# Tuning a minibinder against a Sphingomonadales HTH protein

The starting design was a helical minibinder of 78 residues, modelled against an HTH domain-containing protein from Sphingomonadales.

Target sequence: MTDRMAKLDCQLALVHALSETTEGLTLDEMAERLGVNRRTAERMRDIIARHFDLDEIADDRRKRFLIRDSLRRVYTRPAPAEVAALQAEVDGQRAAGKEACAAHLASLLAKVTYLRTCM

Starting binder: SKEEKLEEIKEFVKEKLENFLKKLKKSGGSMSKEEIAEEFGKLVEEVEKEMKKKGLKNYKRIKRYLKGLRKLFKDYLQ

Co-folded model of the target and the binder:
């Protein structure tokens, strides 16, 4: 792999990390995740800022960064109790012989569980 | 709904990008600048076709993200 291609892979890894994070990343976190020093991470962040909308979030004495309008999934996470209640309702509908209703609720449960795992 | 279709498109793009990046890594640098640009162009066409299919042809957030990636590639491939 050429040196330029290795740098591209590293740069794309940073794009991915800034696209996935919900809280944002500090420069130190970027550096640690990529295995580079802080100055290198700052340079890579600046390159991203030229081509993406990079948002800043104040976090005490440091700034966190993330890419706006990314592929980040936007959803409200269901609480474990909400997931458990839905499962209990599926079980209840099956016990009552209402298979069509149970199947619809089970489909919803699968979608809700899938959303939790995709973050 | 529109929200569900948007999330489906985001997952579609993620899968296509993952496959694209795997191709780059497997090539070990043997893909030329022109080949990389062509492969990314195919990815963009596939995403735009899928967006049109779902009635999201003008959804600019995904297009803006892909535009950013294309510009980033141009910086590294020049």
């Amino acid at each position: 792999m050429t040196d330029r291609m290795a740098k591209l892979d590293c740069q794309l890894a940073l794009v991915h990390a800034l696209s996935e994070t919900t809280e944002g990343l500090t420069l130190d976190e970027m550096a640690e995740r990529l295995g580079v020093n802080r100055r290198t991470a700052e340079r890579m962040r600046d390159i991203i800022a030229r081509h993406f909308d990079l948002d800043e979030i104040a976090d005490d004495r440091r700034k966190r960064f993330l890419i706006r309008d990314s592929l980040r999934r936007v959803y409200t996470r269901p609480a474990p109790a909400e997931v458990a209640a839905l499962q209990a309702e599926v079980d209840g509908q099956r016990a009552a012989g209402k298979e069509a209703c149970a199947a619809h609720l089970a489909s919803l449960l699968a979608k809700v569980t899938y959303l939790r795992t995709c973050m | 709904s529109k929200e569900e279709k948007l999330e489906e498109i985001k997952e579609f793009v993620k899968e296509k990008l993952e496959n694209f990046l795997k191709k780059l890594k497997k090539s070990g640098g043997s893909m030329s600048k022109e080949e990389i640009a062509e492969e990314f162009g195919k990815l963009v066409e596939e995403v735009e076709k899928e967006m049109k299919k779902k009635g999201l042809k003008n959804y600019k957030r995904i297009k803006r993200y892909l535009k950013g990636l294309r510009k980033l590639f141009k910086d590294y491939l020049q």

The binder's first and third helices made most of the interface. On helix 1, K10, V13 and K14 gathered around target L71. On helix 3, Y65 and L69 met target F52, while F73 and Y76 lay against target L8. All structures and binding effects here are computed estimates, and only experiments could confirm them.

Each variant was built on the baseline, meaning the best design up to that point.

## 1. Y65->F/K71->D/Y76->N

Binder Y65 hydrogen-bonded to target S19, K71 rested on target H51, and Y76 covered target K7, L8 and Q11. Once these replacements were made, the predicted interaction was about as strong as before, and the starting design remained the baseline.

F65 lost the hydrogen bond but still met target F52 and L71. D71 stayed against target H51, and N76 preserved a hydrogen bond to target Q11. These surviving contacts may explain the tolerance.

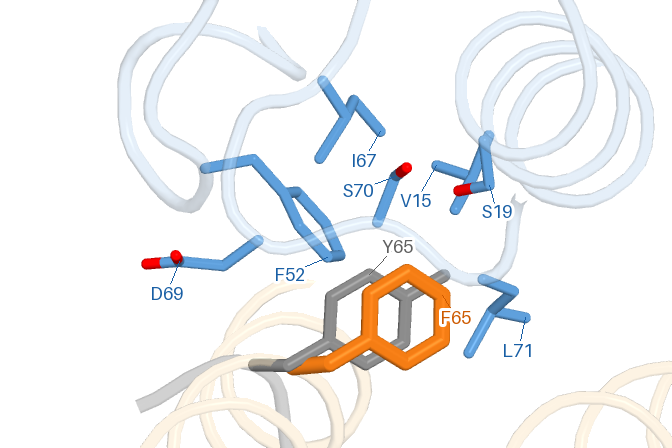
Y65->F near target S19, F52 and L71, with the old side chain gray, the new one orange and target residues blue. Only one of the repeated predictions is pictured each time, with dashes for its possible hydrogen bonds; the text goes by what most predictions agree on, which may be fewer bonds.

## 2. V13->Y/D75->S/Y76->E

Binder V13 touched target L71, D75 paired with target R50 and H51, and Y76 lay over target L8. Should these replacements be adopted, the prediction went, the target would be held far more weakly.

Y13 left target L71, and S75 lost the salt bridge to target R50. E76 found a salt bridge to target K7 but gave up target L8. The new charge pair probably could not repay those losses.

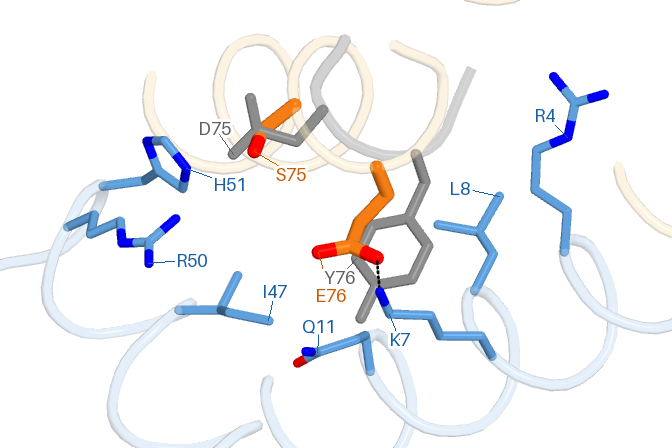
Y76->E and D75->S beside target K7, L8, R50 and H51.

## 3. K14->Q/F73->Y

Binder K14 hydrogen-bonded to the backbone of target L71, and F73 sat against target L8 and L12. With both replaced, the predicted result was a much poorer binder than the baseline.

No reliable bound arrangement emerged. Shortening residue 14 or bringing a hydroxyl up to the target's leucines could have been costly, but there were no contacts to check this against.

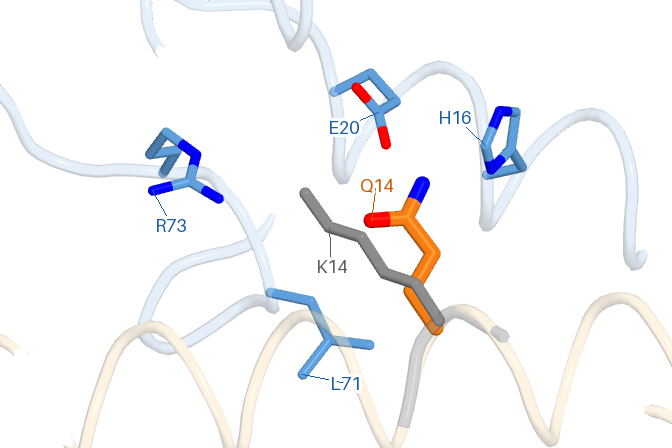
K14->Q, overlaid on the earlier design's pose, near target H16, E20, L71 and R73.

## 4. E11->P/F73->M

Binder E11 formed a salt bridge with target R73, while F73 leaned on target L8 and L12. Relative to the baseline, this pair seemed to favor complex formation in the model, and it was carried forward.

M73 kept both leucine contacts, P11 only grazed target R73, and binder L69 reached target V15. Flexible methionine may have let the helices settle differently. Proline usually strains a helix, however, and the contacts did not clearly explain the gain.

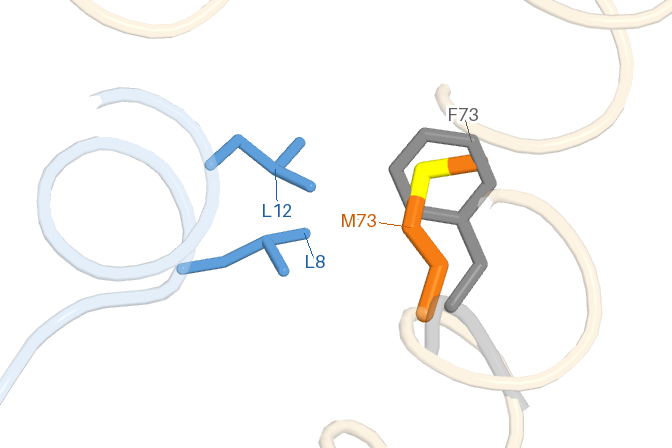
F73->M against target L8 and L12.

## 5. K25->P/L69->V

Binder K25 brushed target D9, and L69 nestled against target V15 and F52. When binding was assessed, this variant was predicted to bind far less strongly than the baseline.

P25 contacted target D9, while V69 retained target F52 but lost V15. Valine's shorter reach and a second proline in helix 1 were both plausible causes.

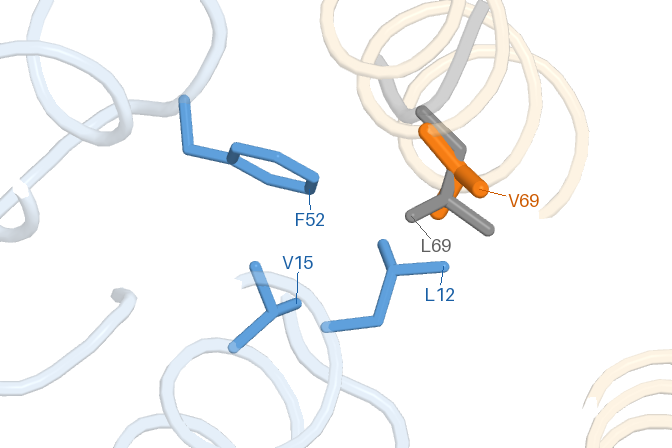
L69->V near target L12, V15 and F52.

## 6. V13->M/L72->N

Binder V13 met target L71, and L72 fitted against target I47, I48 and H51. Once both were replaced, the computed interaction was severely undermined.

The binder could not be placed with confidence. Polar asparagine probably suited the greasy patch around the target's isoleucines poorly, though the longer M13 may have contributed.

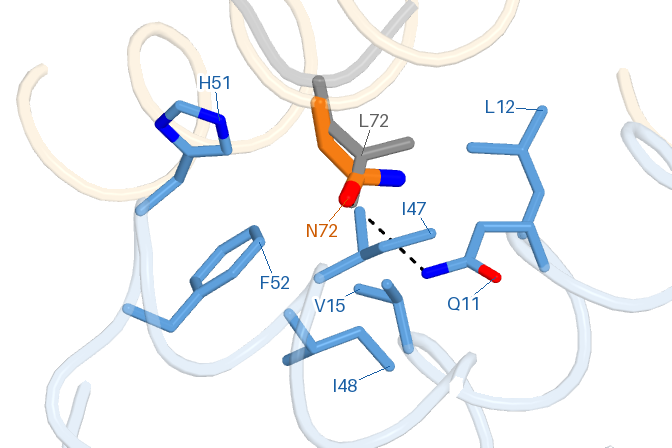
L72->N among target I47, I48, H51 and F52.

## 7. L21->K/S27->K

Binder L21 touched target L12 and H16, whereas S27 had no lasting partner. With the two lysines adopted, the target was expected to be held more tightly, and this variant became the baseline.

K21 still met target L12, as lysine's long hydrocarbon stem allows, and K27 made no consistent contact. Binder K14 regained its hydrogen bond to target L71, lost in variant 4. Added positive charge may have suited a target helix bearing D9 and E20, but neither lysine was tested alone.

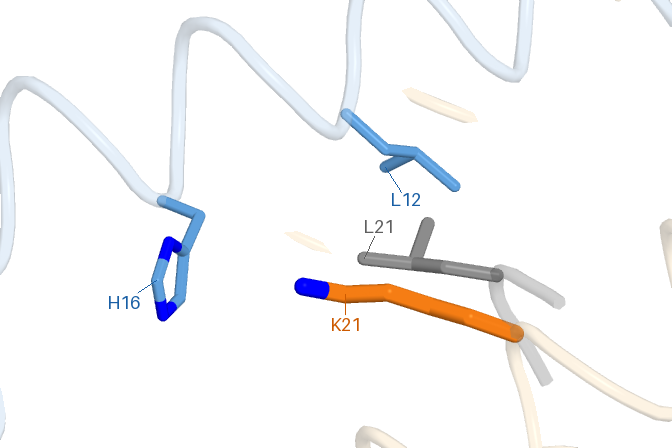
L21->K beside target L12 and H16.

## 8. K14->F/Y65->F

Binder K14 linked to target E20 and the L71 backbone, and Y65 hydrogen-bonded to target S19. Phenylalanine at both positions gave what was predicted to be a far poorer binder.

Both rings touched target L71, but neither could make those polar links. Since Y65->F had been tolerated in variant 1, suspicion fell more on losing K14, although the accompanying replacements differed.

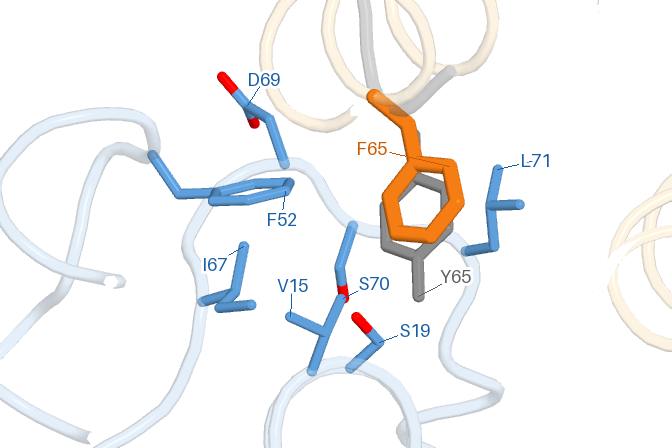
Y65->F near target V15, S19, F52 and L71.

## 9. L69->E/L77->F

Binder L69 rested on target F52, and L77 on target R4 and L8. Relative to the baseline, these replacements seemed to strongly disfavor the modelled complex.

No dependable pose was found. Burying glutamate's charge against a phenylalanine was a likely penalty, and the bulkier F77 may have added to it.

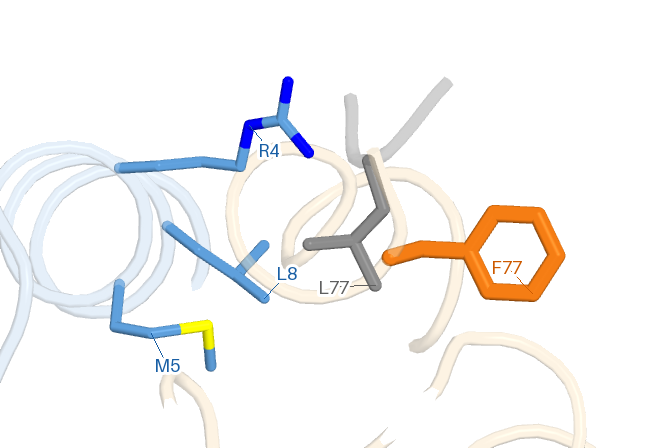
L77->F, overlaid on the earlier design's pose, beside target R4, M5 and L8.

## 10. E7->G/L17->Y/R61->H

Binder E7 contacted target V74, while L17 and R61 only skimmed target L71 and D69, respectively. Assessed for binding, the variant was computed to be far weaker than the baseline.

H61 hydrogen-bonded to target D69, but G7 and Y17 had no stable partners. The binder shifted, and its K10 lost target L71 and R72. Glycine may have loosened helix 1, or tyrosine may have crowded it.

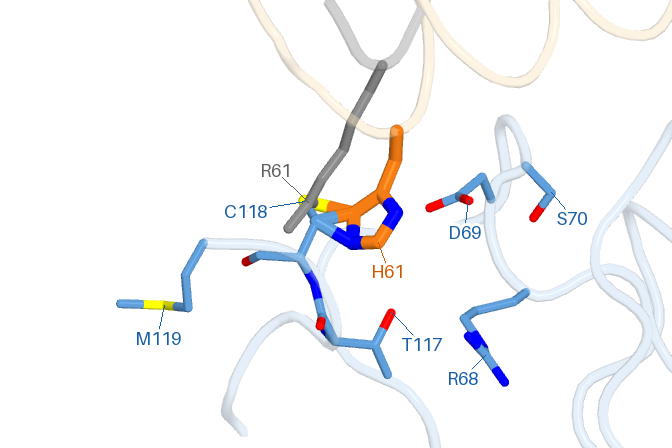
R61->H near target R68, D69 and S70.

## 11. E3->M/E4->Q/L72->V

Binder E3 and E4 had no persistent contacts, while L72 sat among target Q11, I47, I48 and H51. Once all three were replaced, the predicted interaction was greatly weakened.

M3 reached target Y75 and M119, and Q4 stayed free. V72 traded target I47 for F52, while binder K10 and K14 lost their hydrogen bonds to the target backbone. Valine possibly filled the patch less well, or M3 drew helix 1 out of position.

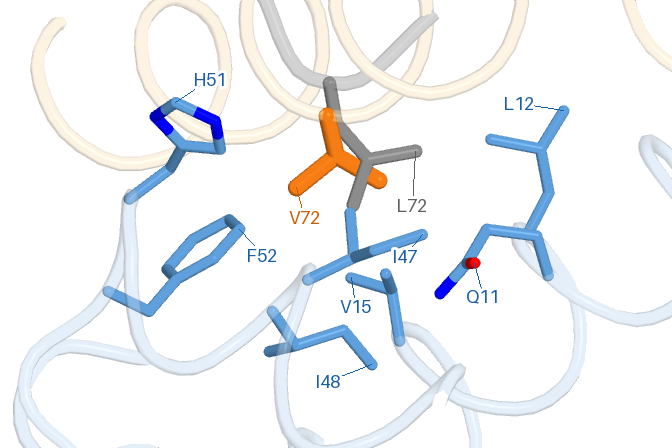
L72->V among target Q11, I47, I48, H51 and F52.

## 12. R61->E/D75->E/Y76->L

Binder R61 lightly touched target D69, D75 hydrogen-bonded to target H51, and Y76 spanned target K7, L8, Q11 and I47. With this trio adopted, the model held the target more tightly, making it the new baseline.

E75 kept its bond to target H51 and added a salt bridge to target R50, plausibly through its longer reach. L76 still covered target L8 and Q11. E61 hydrogen-bonded to the backbone of target S70, perhaps offsetting the like charge of nearby target D69. No single replacement could be credited.

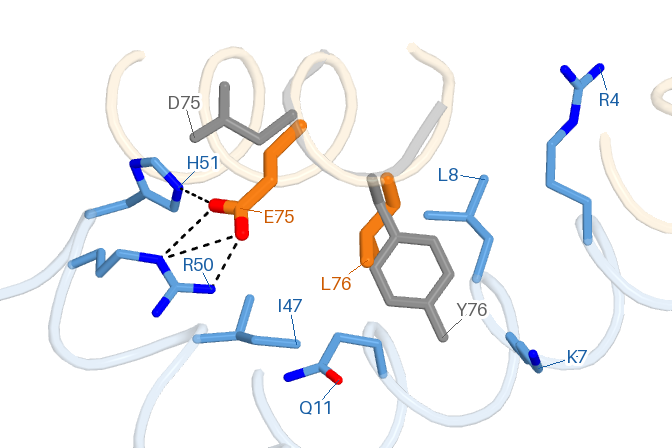
Y76->L and D75->E beside target L8, Q11, R50 and H51.

## 13. K21->H/L24->P

Binder K21 lay against target L12, and L24 against target M5. Histidine and proline here made a far poorer predicted binder than the baseline.

H21 met target D9 instead of L12. P24 still touched target M5, but binder K25 lost target M1. Proline lacks the backbone hydrogen a helix uses for bonding, so it may have distorted this end of helix 1.

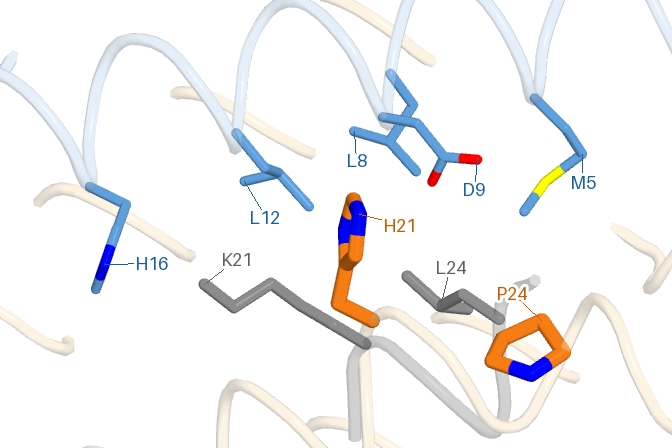
K21->H and L24->P near target M5, D9 and L12.

## 14. L17->I/Y65->L/L72->M

Binder L17 grazed target L71, Y65 filled a site lined by target V15, S19, F52, I67, S70 and L71, and L72 met target I47 and I48. Relative to the baseline, the replacements were predicted to disfavor complex formation heavily.

I17 made no lasting contact, L65 kept only target F52 and L71, and M72 moved off target I48 toward V15 and F52. Losing tyrosine's broad coverage was a likely contributor.

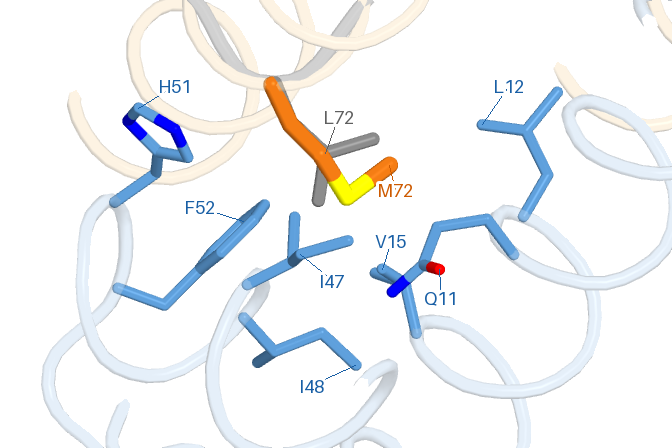
L72->M among target V15, I47, I48, H51 and F52.

## 15. E7->F/K25->T

Binder E7 made a salt bridge to target R73 and a hydrogen bond to the target's V74 backbone, while K25 touched target M1 and D9. When its binding was modelled, the variant bound far less strongly.

F7 merely leaned on target R73, and T25 reached only target M1. Removing charges that complemented the target probably hurt.

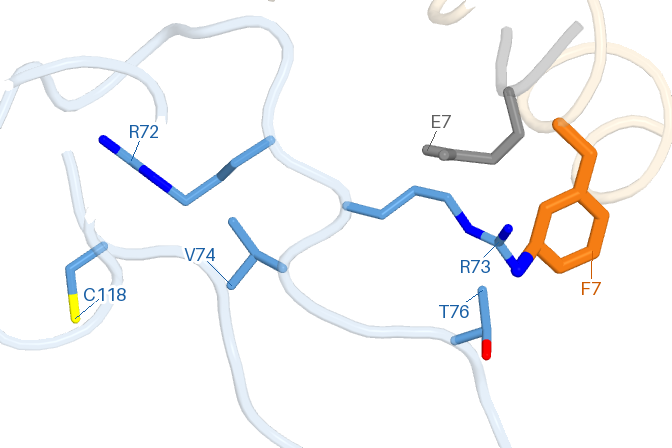
E7->F beside target R72, R73 and V74.

## 16. Y65->F/L69->M

Binder Y65 hydrogen-bonded to target S19 and shared target F52 with L69. Once both were replaced, the predicted interaction was undermined.

Both new side chains still met target F52, but F65 lost target V15, S19, I67 and S70. The hydroxyl may have helped seat the ring in this baseline, though variant 1 managed without it and M69 could equally have been responsible.

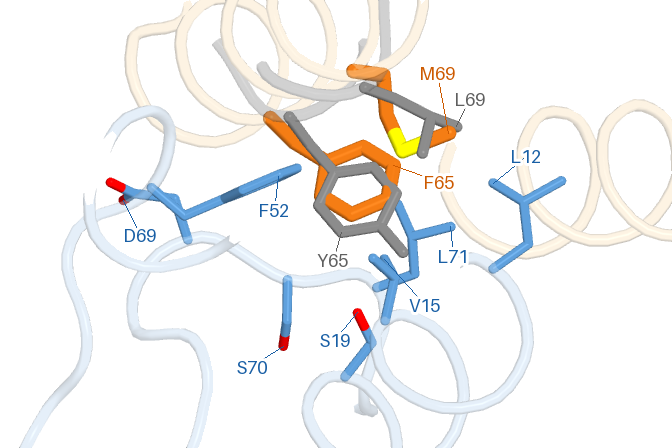
Y65->F and L69->M near target V15, S19, F52 and L71.

## 17. K21->L/L24->F

Binder K21 contacted target L12, and L24 contacted target M5. Should these replacements be adopted, the calculation suggested, the target would be held much more weakly.

L21 added target H16, and F24 added target L8 and D9. Yet binder K14 let go of target L71. Extra bulk may have levered helix 1 away from that loop, so more local packing did not mean a better interface.

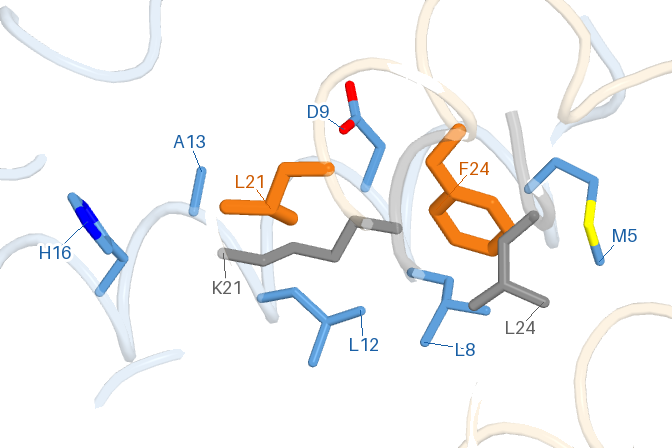
L24->F and K21->L beside target M5, L8, D9, L12 and H16.

## 18. L69->M/M73->F

Binder L69 sat on target F52, and M73 by now only brushed target L8 and L12. This pair yielded a likely poorer binder than the baseline, by prediction.

M69 kept target F52 and F73 met both leucines more fully, but binder L24 lost target M5 and E61 lost its bond to target S70. Variant 16 shared L69->M and also declined, which hinted at a preference for leucine without isolating it.

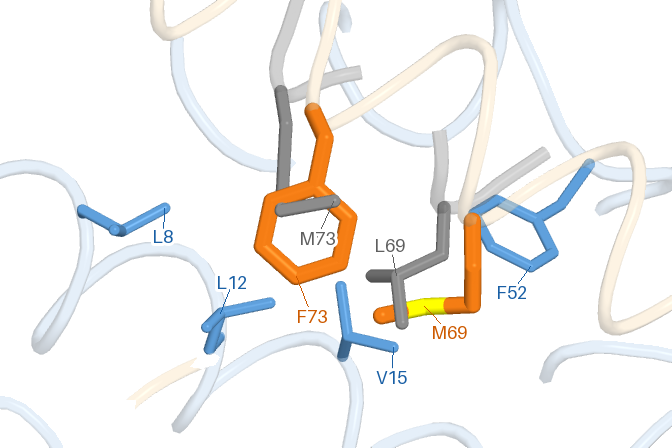
L69->M and M73->F near target L8, L12, V15 and F52.

## 19. K10->F/G28->L

Binder K10 lay along target L71 and hydrogen-bonded to the target's R72 backbone, while G28 just reached target M5. Relative to the baseline, these replacements seemed to sharply disfavor the computed complex.

F10 touched target L71 and V74, and L28 rested on target M5. The backbone bond vanished, as did the links from binder E7 to target R73 and from K14 to target L71. Hydrophobic contact apparently could not replace this polar network.

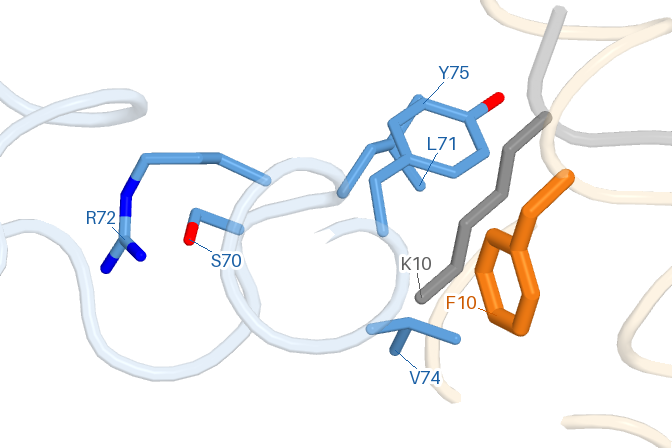
K10->F beside target L71, R72 and V74.

## What this target wants from a binder

The best design was variant 12, which carried E11->P/F73->M, L21->K/S27->K and R61->E/D75->E/Y76->L. It was predicted to bind far better than the start, with a confidently modelled interface.

Final binder: SKEEKLEEIKPFVKEKLENFKKKLKKKGGSMSKEEIAEEFGKLVEEVEKEMKKKGLKNYKEIKRYLKGLRKLMKELLQ

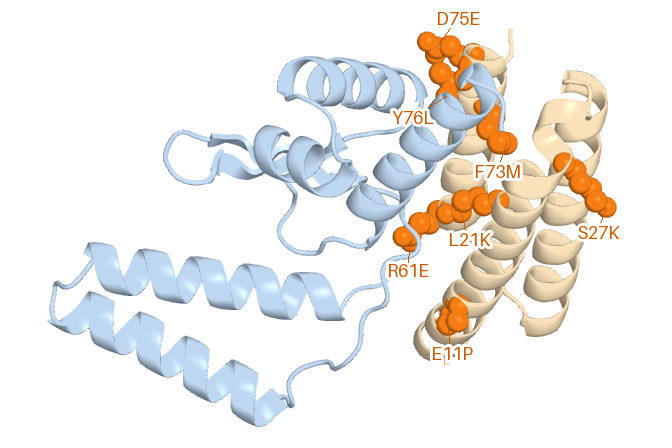
The final complex, with the target pale blue, the binder pale orange and side chains that differ from the start as orange spheres.

On helix 3, the predictions favored a hydrophobic core: an aromatic ring at 65, preferably tyrosine, between target S19, F52 and L71, leucine at 69 against target F52, and leucine at 72 against target I47 and I48. Beside it, the best design placed glutamate at 75 by target R50 and H51, and leucine at 76 over target L8.

On helix 1, they favored charged side chains: glutamate at 7 for target R73, and lysines at 10 and 14 for the backbone of target R72 and L71, with a compact valine at 13. Lysine at 21 and leucine at 24 suited target L12 and M5.

Because replacements came in groups, these preferences remain inferences. The predictions disfavored variants with polar or shorter side chains at 69 and 72, prolines at 24 or 25, or aromatic rings in place of the charged residues at 7, 10 and 14.